# Changing a minibinder against ribonuclease HII

The starting design is an 88-residue minibinder modelled against a bacterial ribonuclease HII.

Target: MSNIELKRTICGVDEVGRGTLAGPVVASAVILSANHKIEGLKDSKKLTSIKRVKLSKIIQKNALSIGIGIIDATIIDKINIRQATLLAMSNSVKDLSLKPNIVLIDGVDKINIPYPQKNIIGGDSKEDSIMAASIIAKVERDKLMDIYAIAYPDFGFEKNKGYGTKFHLNALKINEPTPVHRMTFNPLKNKY

Starting design: MKGLSLKERKKRMLEIIKEGMEIEKEIKKLGKSTKSTDRRKYKLGKELKELIEDKELKELLKKISKKNKDAVEAFIAMMIKARYFKPD

Backbone model:
């Protein structure tokens, strides 16, 4: 039975943070059993932050394996956001403790991994393992931005998570960008 | 950090930051991170994560971060290792 169970291991992959002015892009790879008992995945986009964190803990307890890939702003600036996202996704799969039978990826691009893969457009609304990956990636990236909020307290990272809110843009007018700002993104690109 | 007063916890946090800065100096001298430096940062970062649950300690760390770039580098490195390093 263990070999049959391994043949049914489905990994979902999703990322968060492509559009931020600061911080990393983060991808998560999540392997769920076919018989997982994780409820509430389908409505994950509507969850409050507190409920998303609670669901993330349930996923971490019940998933067969979770991998995380983090690509920082320096690398994003060197290779661009599209390639950085694909690299984060590849790294998340390589961080797994189990070998997946198939990797379901939210989006349209193939990633560089040694497993069969399938792109699922809108997969974070269709596939349980992608929904779980979306939740894990979001929660983990938010926690990284909370670390950066303490390190760089003038940019509102604890609330805006590096997105270009009015507050964040105003903070950039009166403060120098930090090492976690994406210097190739507007408006930073035009100033430096 | 059970059993420590606020004053003792503040002192311990400053010691952790100082030790973290020494680890980053060691890494710079070597030109790379090692499993040993990663494990040391992991242990310090776990302790630091617990300490900054206290609002007063978090605000002290923000104040330190505004004054000292080496402390910022050390803090980030320790907190990331505490979260993502797998010590096996």
């Amino acid at each position: 039975m263990s070999n049959i169970e391994l043949k049914r291991t489905i990994c979902g992959v999703d990322e968060v943070g492509r559009g931020t002015l600061a911080g990393p892009v983060v991808a998560s790879a999540v392997i769920l059993s076919a018989n997982h008992k994780i409820e509430g995945l389908k409505d994950s986009k509507k969850l409050t932050s507190i409920k998303r964190v609670k669901l993330s803990k349930i996923i971490q307890k019940n998933a067969l394996s979770i991998g995380i890939g983090i690509i920082d702003a320096t690398i994003i600036d060197k290779i661009n956001i599209r390639q950085a996202t694909l690299l984060a996704m590849s790294n998340s799969v390589k961080d797994l403790s189990l070998k997946p039978n198939i990797v379901l990826i939210d989006g349209v691009d193939k990633i560089n991994i040694p497993y069969p893969q399938k792109n699922i457009i809108g997969g974070d609304s269709k596939e349980d393992s992608i929904m779980a990956a979306s939740i894990i990636a979001k929660v983990e990236r938010d926690k990284l931005m909370d670390i950066y909020a303490i390190a760089y307290p003038d940019f509102g990272f604890e609330k805006n998570k590096g997105y270009g809110t009015k507050f964040h843009l105003n903070a950039l007018k009166i403060n120098e960008p930090t090492p976690v700002h994406r210097m190739t993104f507007n408006p930073l690109k035009n100033k430096y | 950090m059970k059993g420590l007063s606020l004053k003792e916890r503040k002192k311990r946090m400053l010691e952790i930051i100082k030790e973290g800065m020494e680890i980053e100096k060691e890494i710079k001298k070597l030109g790379k991170s090692t499993k040993s430096t990663d494990r040391r940062k992991y242990k310090l970062g776990k302790e630091l994560k617990e300490l900054i649950e206290d609002k007063e300690l978090k605000e002290l760390l923000k104040k330190i971060s505004k004054k000292n770039k080496d402390a910022v580098e050390a803090f980030i490195a320790m907190m990331i290792k505490a979260r993502y390093f797998k010590p096996d």

Structures and changes in binding all come from prediction, not measurement.

The binder's helices 3 and 4 lie against the target's helical stretch from E140 to A151 and the loop after it. Helix 3 covers target I150, A151 and P153, while helix 4 covers L144, I147, Y148 and Y152 and reaches strand residue I70. Binder K66, R83 and K86 form salt bridges with target D154, E140 and D95, respectively. Every change below is to the binder.

## 1. K66Q, M79L, I80L, K86R

K66 and K86 hold their salt bridges, M79 rests on target I147, and I80 grazes L144 and Y148. With these changes, the binder may well bind much less avidly, the model suggests.

L79, L80 and R86 preserve their contacts. Neutral Q66 still meets target P153 but loses the bridge to D154, the likeliest cost.

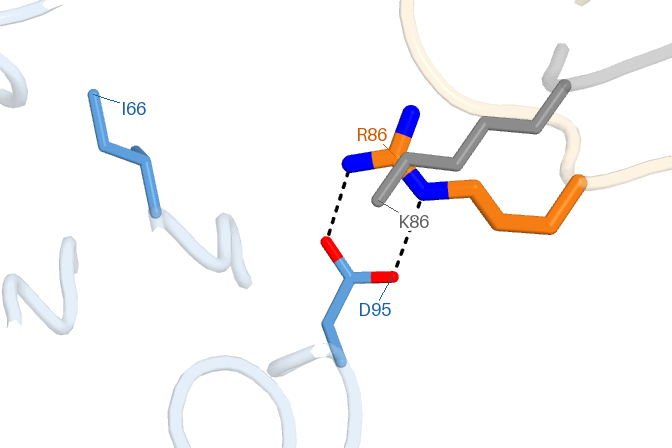
K86R near target I66 and D95, with the old side chain gray, the new one orange and target residues blue. In every panel, a dashed line is a polar contact in that particular model; the discussion ignores those that don't recur across predictions.

## 2. L61D, M79I

L61 in helix 3 sits against target I150, and M79 in helix 4 against I147. Judged against the running best, the pair confers greatly diminished predicted binding.

No reliable placement emerges. Burying aspartate against a hydrocarbon side chain is plausibly costly, though branched I79 may also fit poorly.

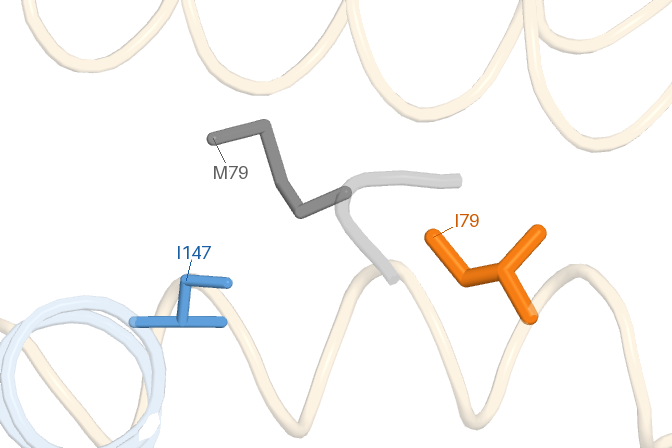
M79I by target I147, with the variant laid onto the earlier pose.

## 3. K58G, K66N

In helix 3, K58 leans on target I150, and K66 touches P153 and pairs with D154. By the model's reckoning, this variant is a far weaker binder than the running best.

G58 has no side chain to offer, and N66 only skims P153. Lost packing, the missing salt bridge and glycine's poor helix propensity could all contribute.

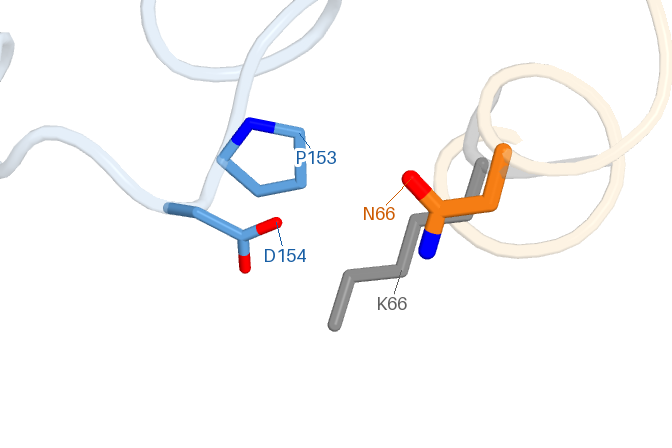
K66N beside target P153 and D154.

## 4. K62E, R83N

K62 spans target I150 and P153, while R83 bridges to E140 and lies against like-charged K143. The variant's predicted hold on the target is much looser than the running best's.

E62 just brushes I150, and N83 loses lasting contact. Shorter polar side chains probably cover this surface poorly.

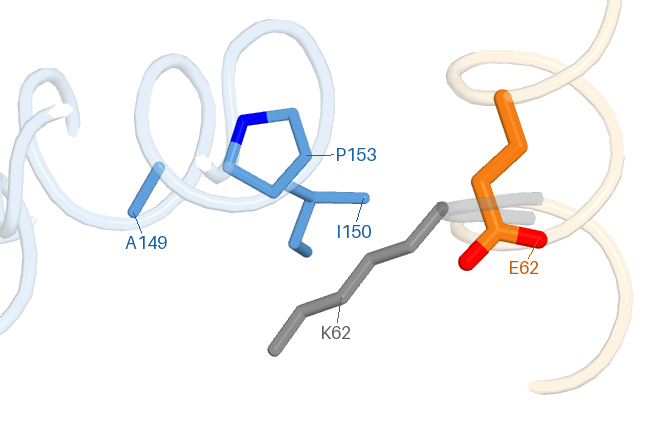
K62E near target A149, I150 and P153.

## 5. I52L, K62P, F75Y, I76K

I52 in helix 2 grazes target I150, and K62 covers I150 and P153. In helix 4, F75 meets I147, I150 and A151, and I76 meets Y148, A151 and Y152. Predicted affinity goes down.

The binder docks differently: L52 loses contact, P62 meets target I150 and A151, Y75 keeps only I147, and K76 moves to I70 and L144. A helix-breaking proline and new polar groups amid nonpolar contacts are both suspects.

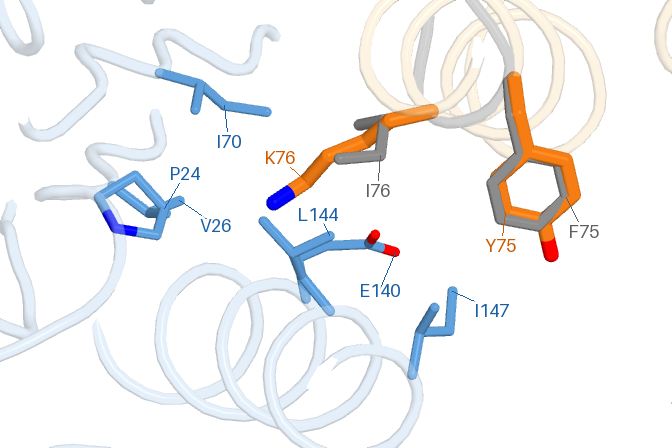
I76K and F75Y near target I70, L144 and I147, with the old binder laid onto the new pose.

## 6. K66R, I76V

K66 touches target P153 and D154, while I76 lies against Y148, A151 and Y152. If these changes are introduced, binding is expected to improve, and both carry forward into the running best.

R66 keeps the packing and salt bridge, and smaller V76 rests on Y148 alone. Arginine may pair better with the aspartate, or valine may ease crowding. Binder S65 now hydrogen-bonds to the backbone of target I150, and V72 meets A151 as well as Y152.

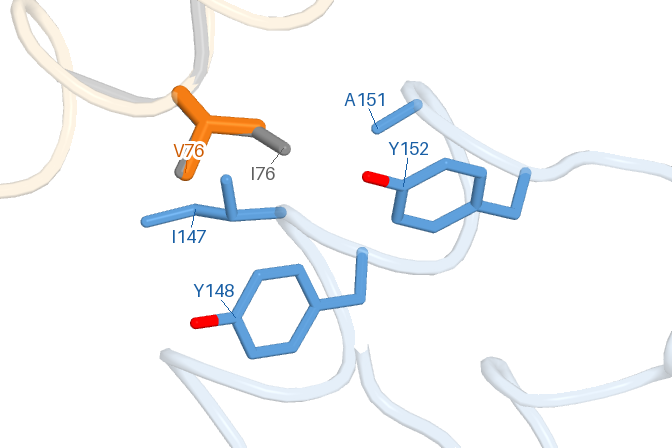
I76V among target I147, Y148, A151 and Y152.

## 7. I52Y, S65F, R66N, M79Y

I52 skims target I150, S65 bonds to its backbone, R66 pairs with D154, and M79 covers I147. With this set, the modelled binder may well bind far less avidly.

The pose shifts. Y52 grazes target I147 and I150, F65 meets I150 and A151, and Y79 meets L144 and I147. Helix 4 gains contacts elsewhere, but both polar links vanish and binder K58 and F75 leave I150, suggesting that the rings pry the interface out of position.

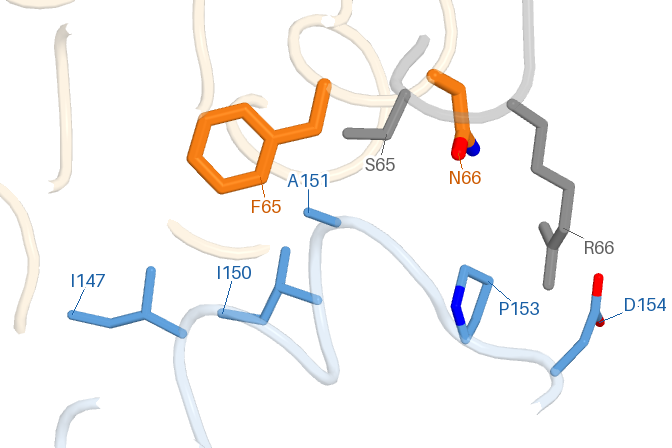
S65F and R66N near target I150, A151, P153 and D154.

## 8. K58S, K62F, V72L, F75I

K58, K62 and F75 surround target I150, while V72 touches A151 and Y152. Against the running best, these changes confer sharply diminished computed binding.

In a different pose, F62 meets target I150 and L72 meets Y148, but S58 and I75 disengage. Losing the broad F75 ring probably matters, though it is not tested alone.

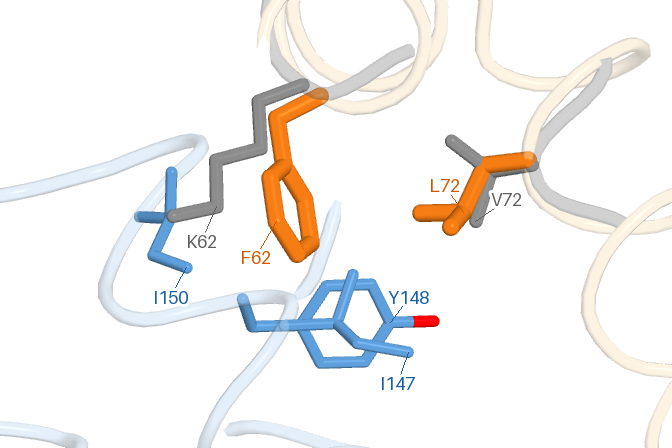
K62F and V72L near target I147, Y148 and I150, with the old binder laid onto the new pose.

## 9. V72A, M79L

V72 lies against target A151 and Y152, and M79 against I147. The model reckons this variant about as good a binder as the running best, which stays unchanged.

A72 only brushes A151, and L79 keeps I147. Binder F75 leaves I147, but V76 picks it up and I80 settles onto L144 and Y148, perhaps compensating. M79L thus looks an unlikely main cause of the loss in step 1.

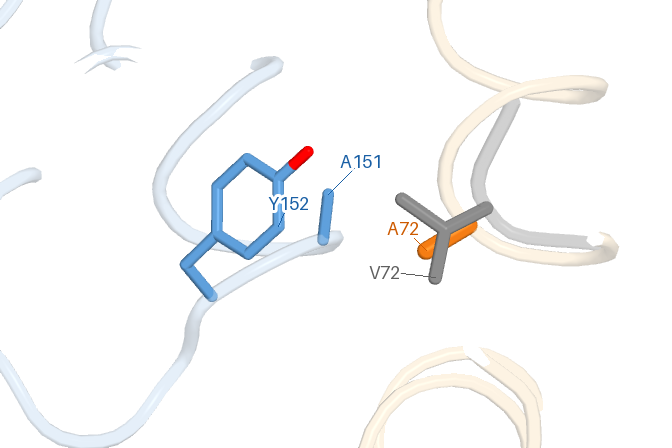
V72A beside target A151 and Y152.

## 10. K58S, K62E, I80V, R83I

K58 and K62 flank target I150, I80 skims L144 and Y148, and R83 pairs with E140. Judged against the running best, the computed hold is far looser.

S58 and V80 make only glancing contacts, and binder F75 leaves target I147. E62 retains I150 and P153, while I83 trades the salt bridge for packing against K143 and I147. As in step 4, glutamate at 62 accompanies a large loss, possibly because target D154 nearby is also acidic.

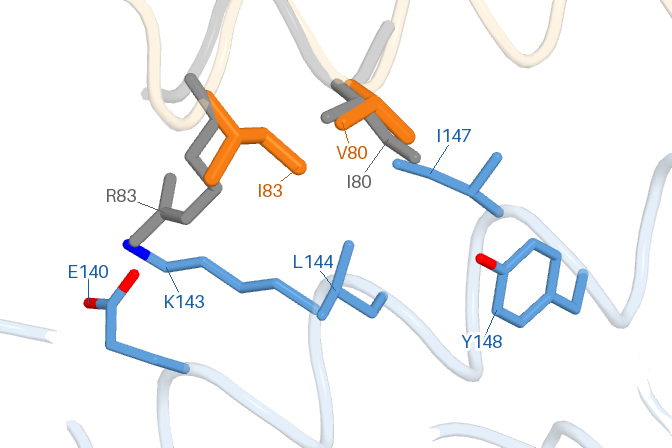
R83I and I80V near target E140, K143, L144 and I147.

## 11. R83D, Y84W

R83 bridges to target E140 beside K143, while Y84 covers I70 and L144 and hydrogen-bonds to E140. Predicted affinity is roughly flat, and neither change is kept.

D83 grazes target K143 and I147. W84 retains tyrosine's contacts and spreads onto K143 and I147, so the larger ring may offset the lost bridge.

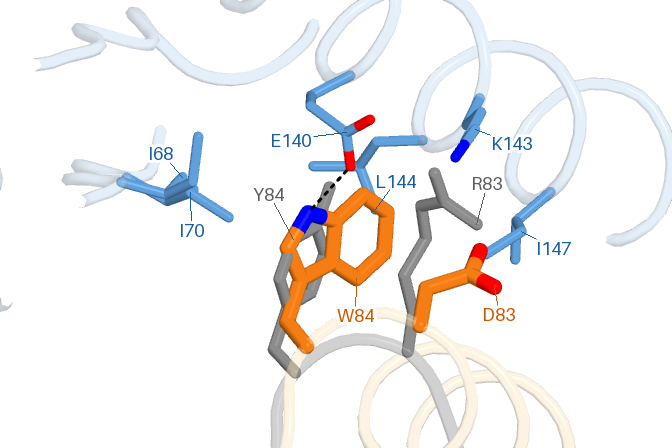
Y84W and R83D among target I70, E140, K143, L144 and I147.

## 12. V72I, R83E

V72 touches target A151 and Y152, and R83 sits between E140 and K143. If this pair is introduced, binding is predicted to weaken.

I72 keeps only Y152. E83 bridges to K143 but now faces like-charged E140, so charge reversal seems to exchange one repulsion for another. The extra bulk at 72 may also hurt.

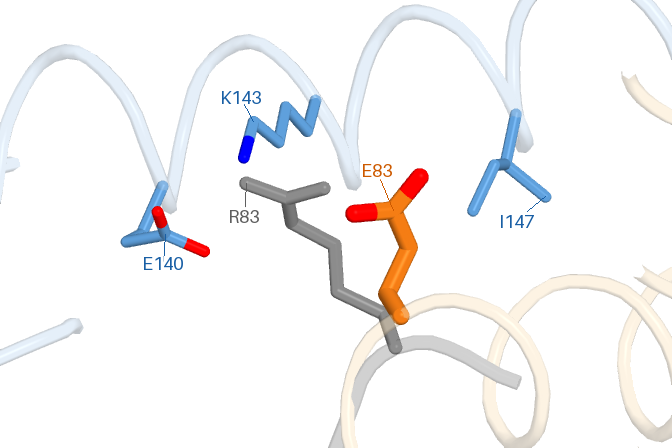
R83E beside target E140, K143 and I147.

## 13. K62E, F75L, M79K, R83K

K62 meets target I150 and P153, F75 and M79 share I147, and R83 pairs with E140. With these changes, the prediction is for much less avid binding.

The model cannot settle on a pose, leaving no contacts to explain this. A charge at 79 and a smaller side chain at 75 could spoil the nonpolar center, and E62 is again present.

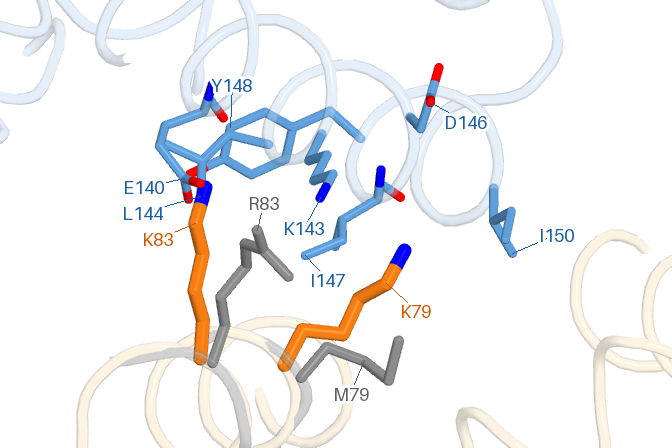
R83K and M79K near target E140, K143 and I147, with the variant laid onto the earlier pose.

## 14. K62Y, S65T

K62 spans target I150 and P153, while S65 touches A151 and bonds to the I150 backbone. The pair confers essentially no change in predicted binding, and the running best stands.

The binder adopts another pose, with Y62 against I150 and T65 grazing A151. These sparser contacts do not explain the even outcome.

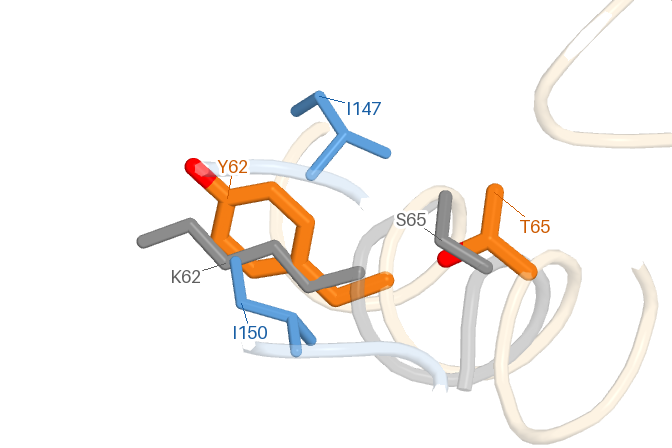
K62Y and S65T near target I147 and I150, with the old binder laid onto the new pose.

## 15. L61I, S65D, F75M, I80V

L61, S65 and F75 gather around target I150, and I80 brushes L144 and Y148. By the model's reckoning, the variant is a much weaker binder than the running best.

No dependable pose is found. Aspartate at 65 cannot donate serine's hydrogen bond and may repel the target backbone, while the other changes could disturb packing.

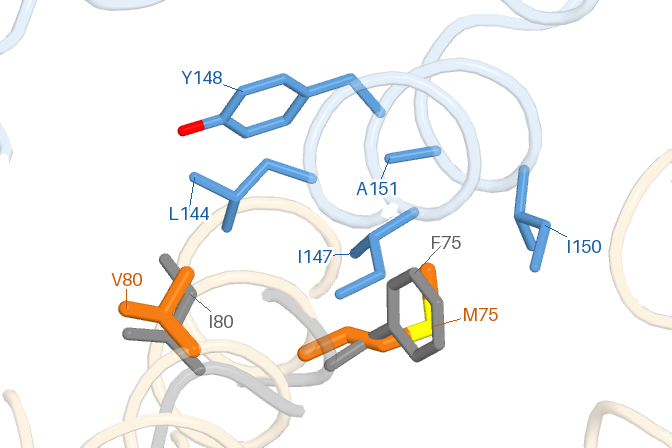
F75M and I80V near target L144, I147, I150 and A151.

## 16. E24M, K35Y, V72A, R83L

E24 in helix 1 and K35 in helix 2 make no lasting target contact. V72 meets target A151 and Y152, and R83 lies between E140 and K143. Judged against the running best, the predicted hold is firmer, and all four changes carry forward.

M24 and Y35 remain off the interface, and A72 touches its partners lightly. L83 lies against target K143 and I147, binder I80 settles onto L144, and Y84 presses against E140, although S65 loses its hydrogen bond. Removing the repulsion with K143 while adding nonpolar contact plausibly outweighs the lost bridge, but no change is isolated.

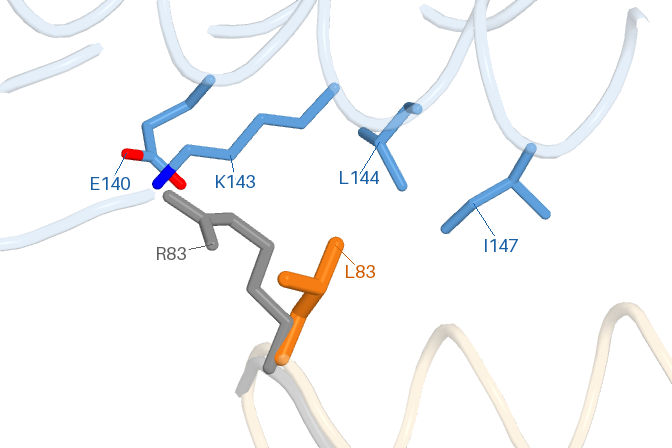
R83L among target E140, K143, L144 and I147.

## What the predictions favor

The best design carries E24M, K35Y, K66R, V72A, I76V and R83L. It has a confidently modelled interface and is predicted to bind far better than the start.

Final design: MKGLSLKERKKRMLEIIKEGMEIMKEIKKLGKSTYSTDRRKYKLGKELKELIEDKELKELLKKISRKNKDAAEAFVAMMIKALYFKPD

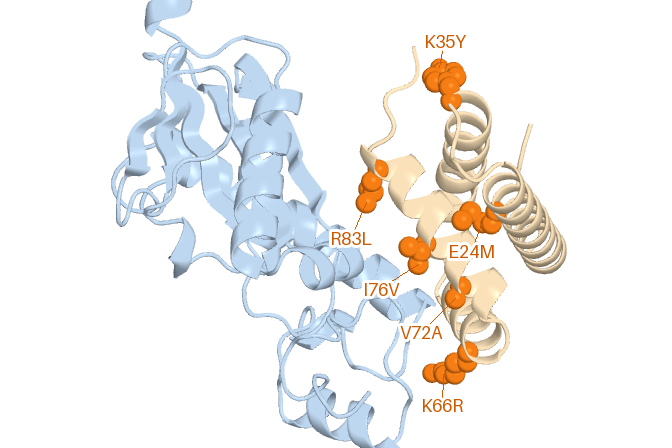
The final complex, with the target pale blue, the binder pale orange and changed side chains as orange spheres.

Since changes come in groups, preferences at single positions are inferences. The predictions favor nonpolar cover for target I147, I150 and A151, centered on binder L61, F75 and methionine or leucine at 79. The long side chains of K58 and K62 flank I150. Small residues suit 65, 72 and 76, and I80 covers target L144.

At the edges, the model favors a positive residue at binder 66 for target D154, and an aromatic hydrogen-bond donor at 84 for I70, L144 and E140. Binder K86 retains its bridge to target D95. Position 83 needs no salt bridge and accommodates leucine.

The changes to avoid are those that accompany predicted losses: acids at 61, 62 or 65, lysine at 76 or 79, proline at 62, rings at 65 or 79, shortening K58, neutralizing 66 and replacing F75.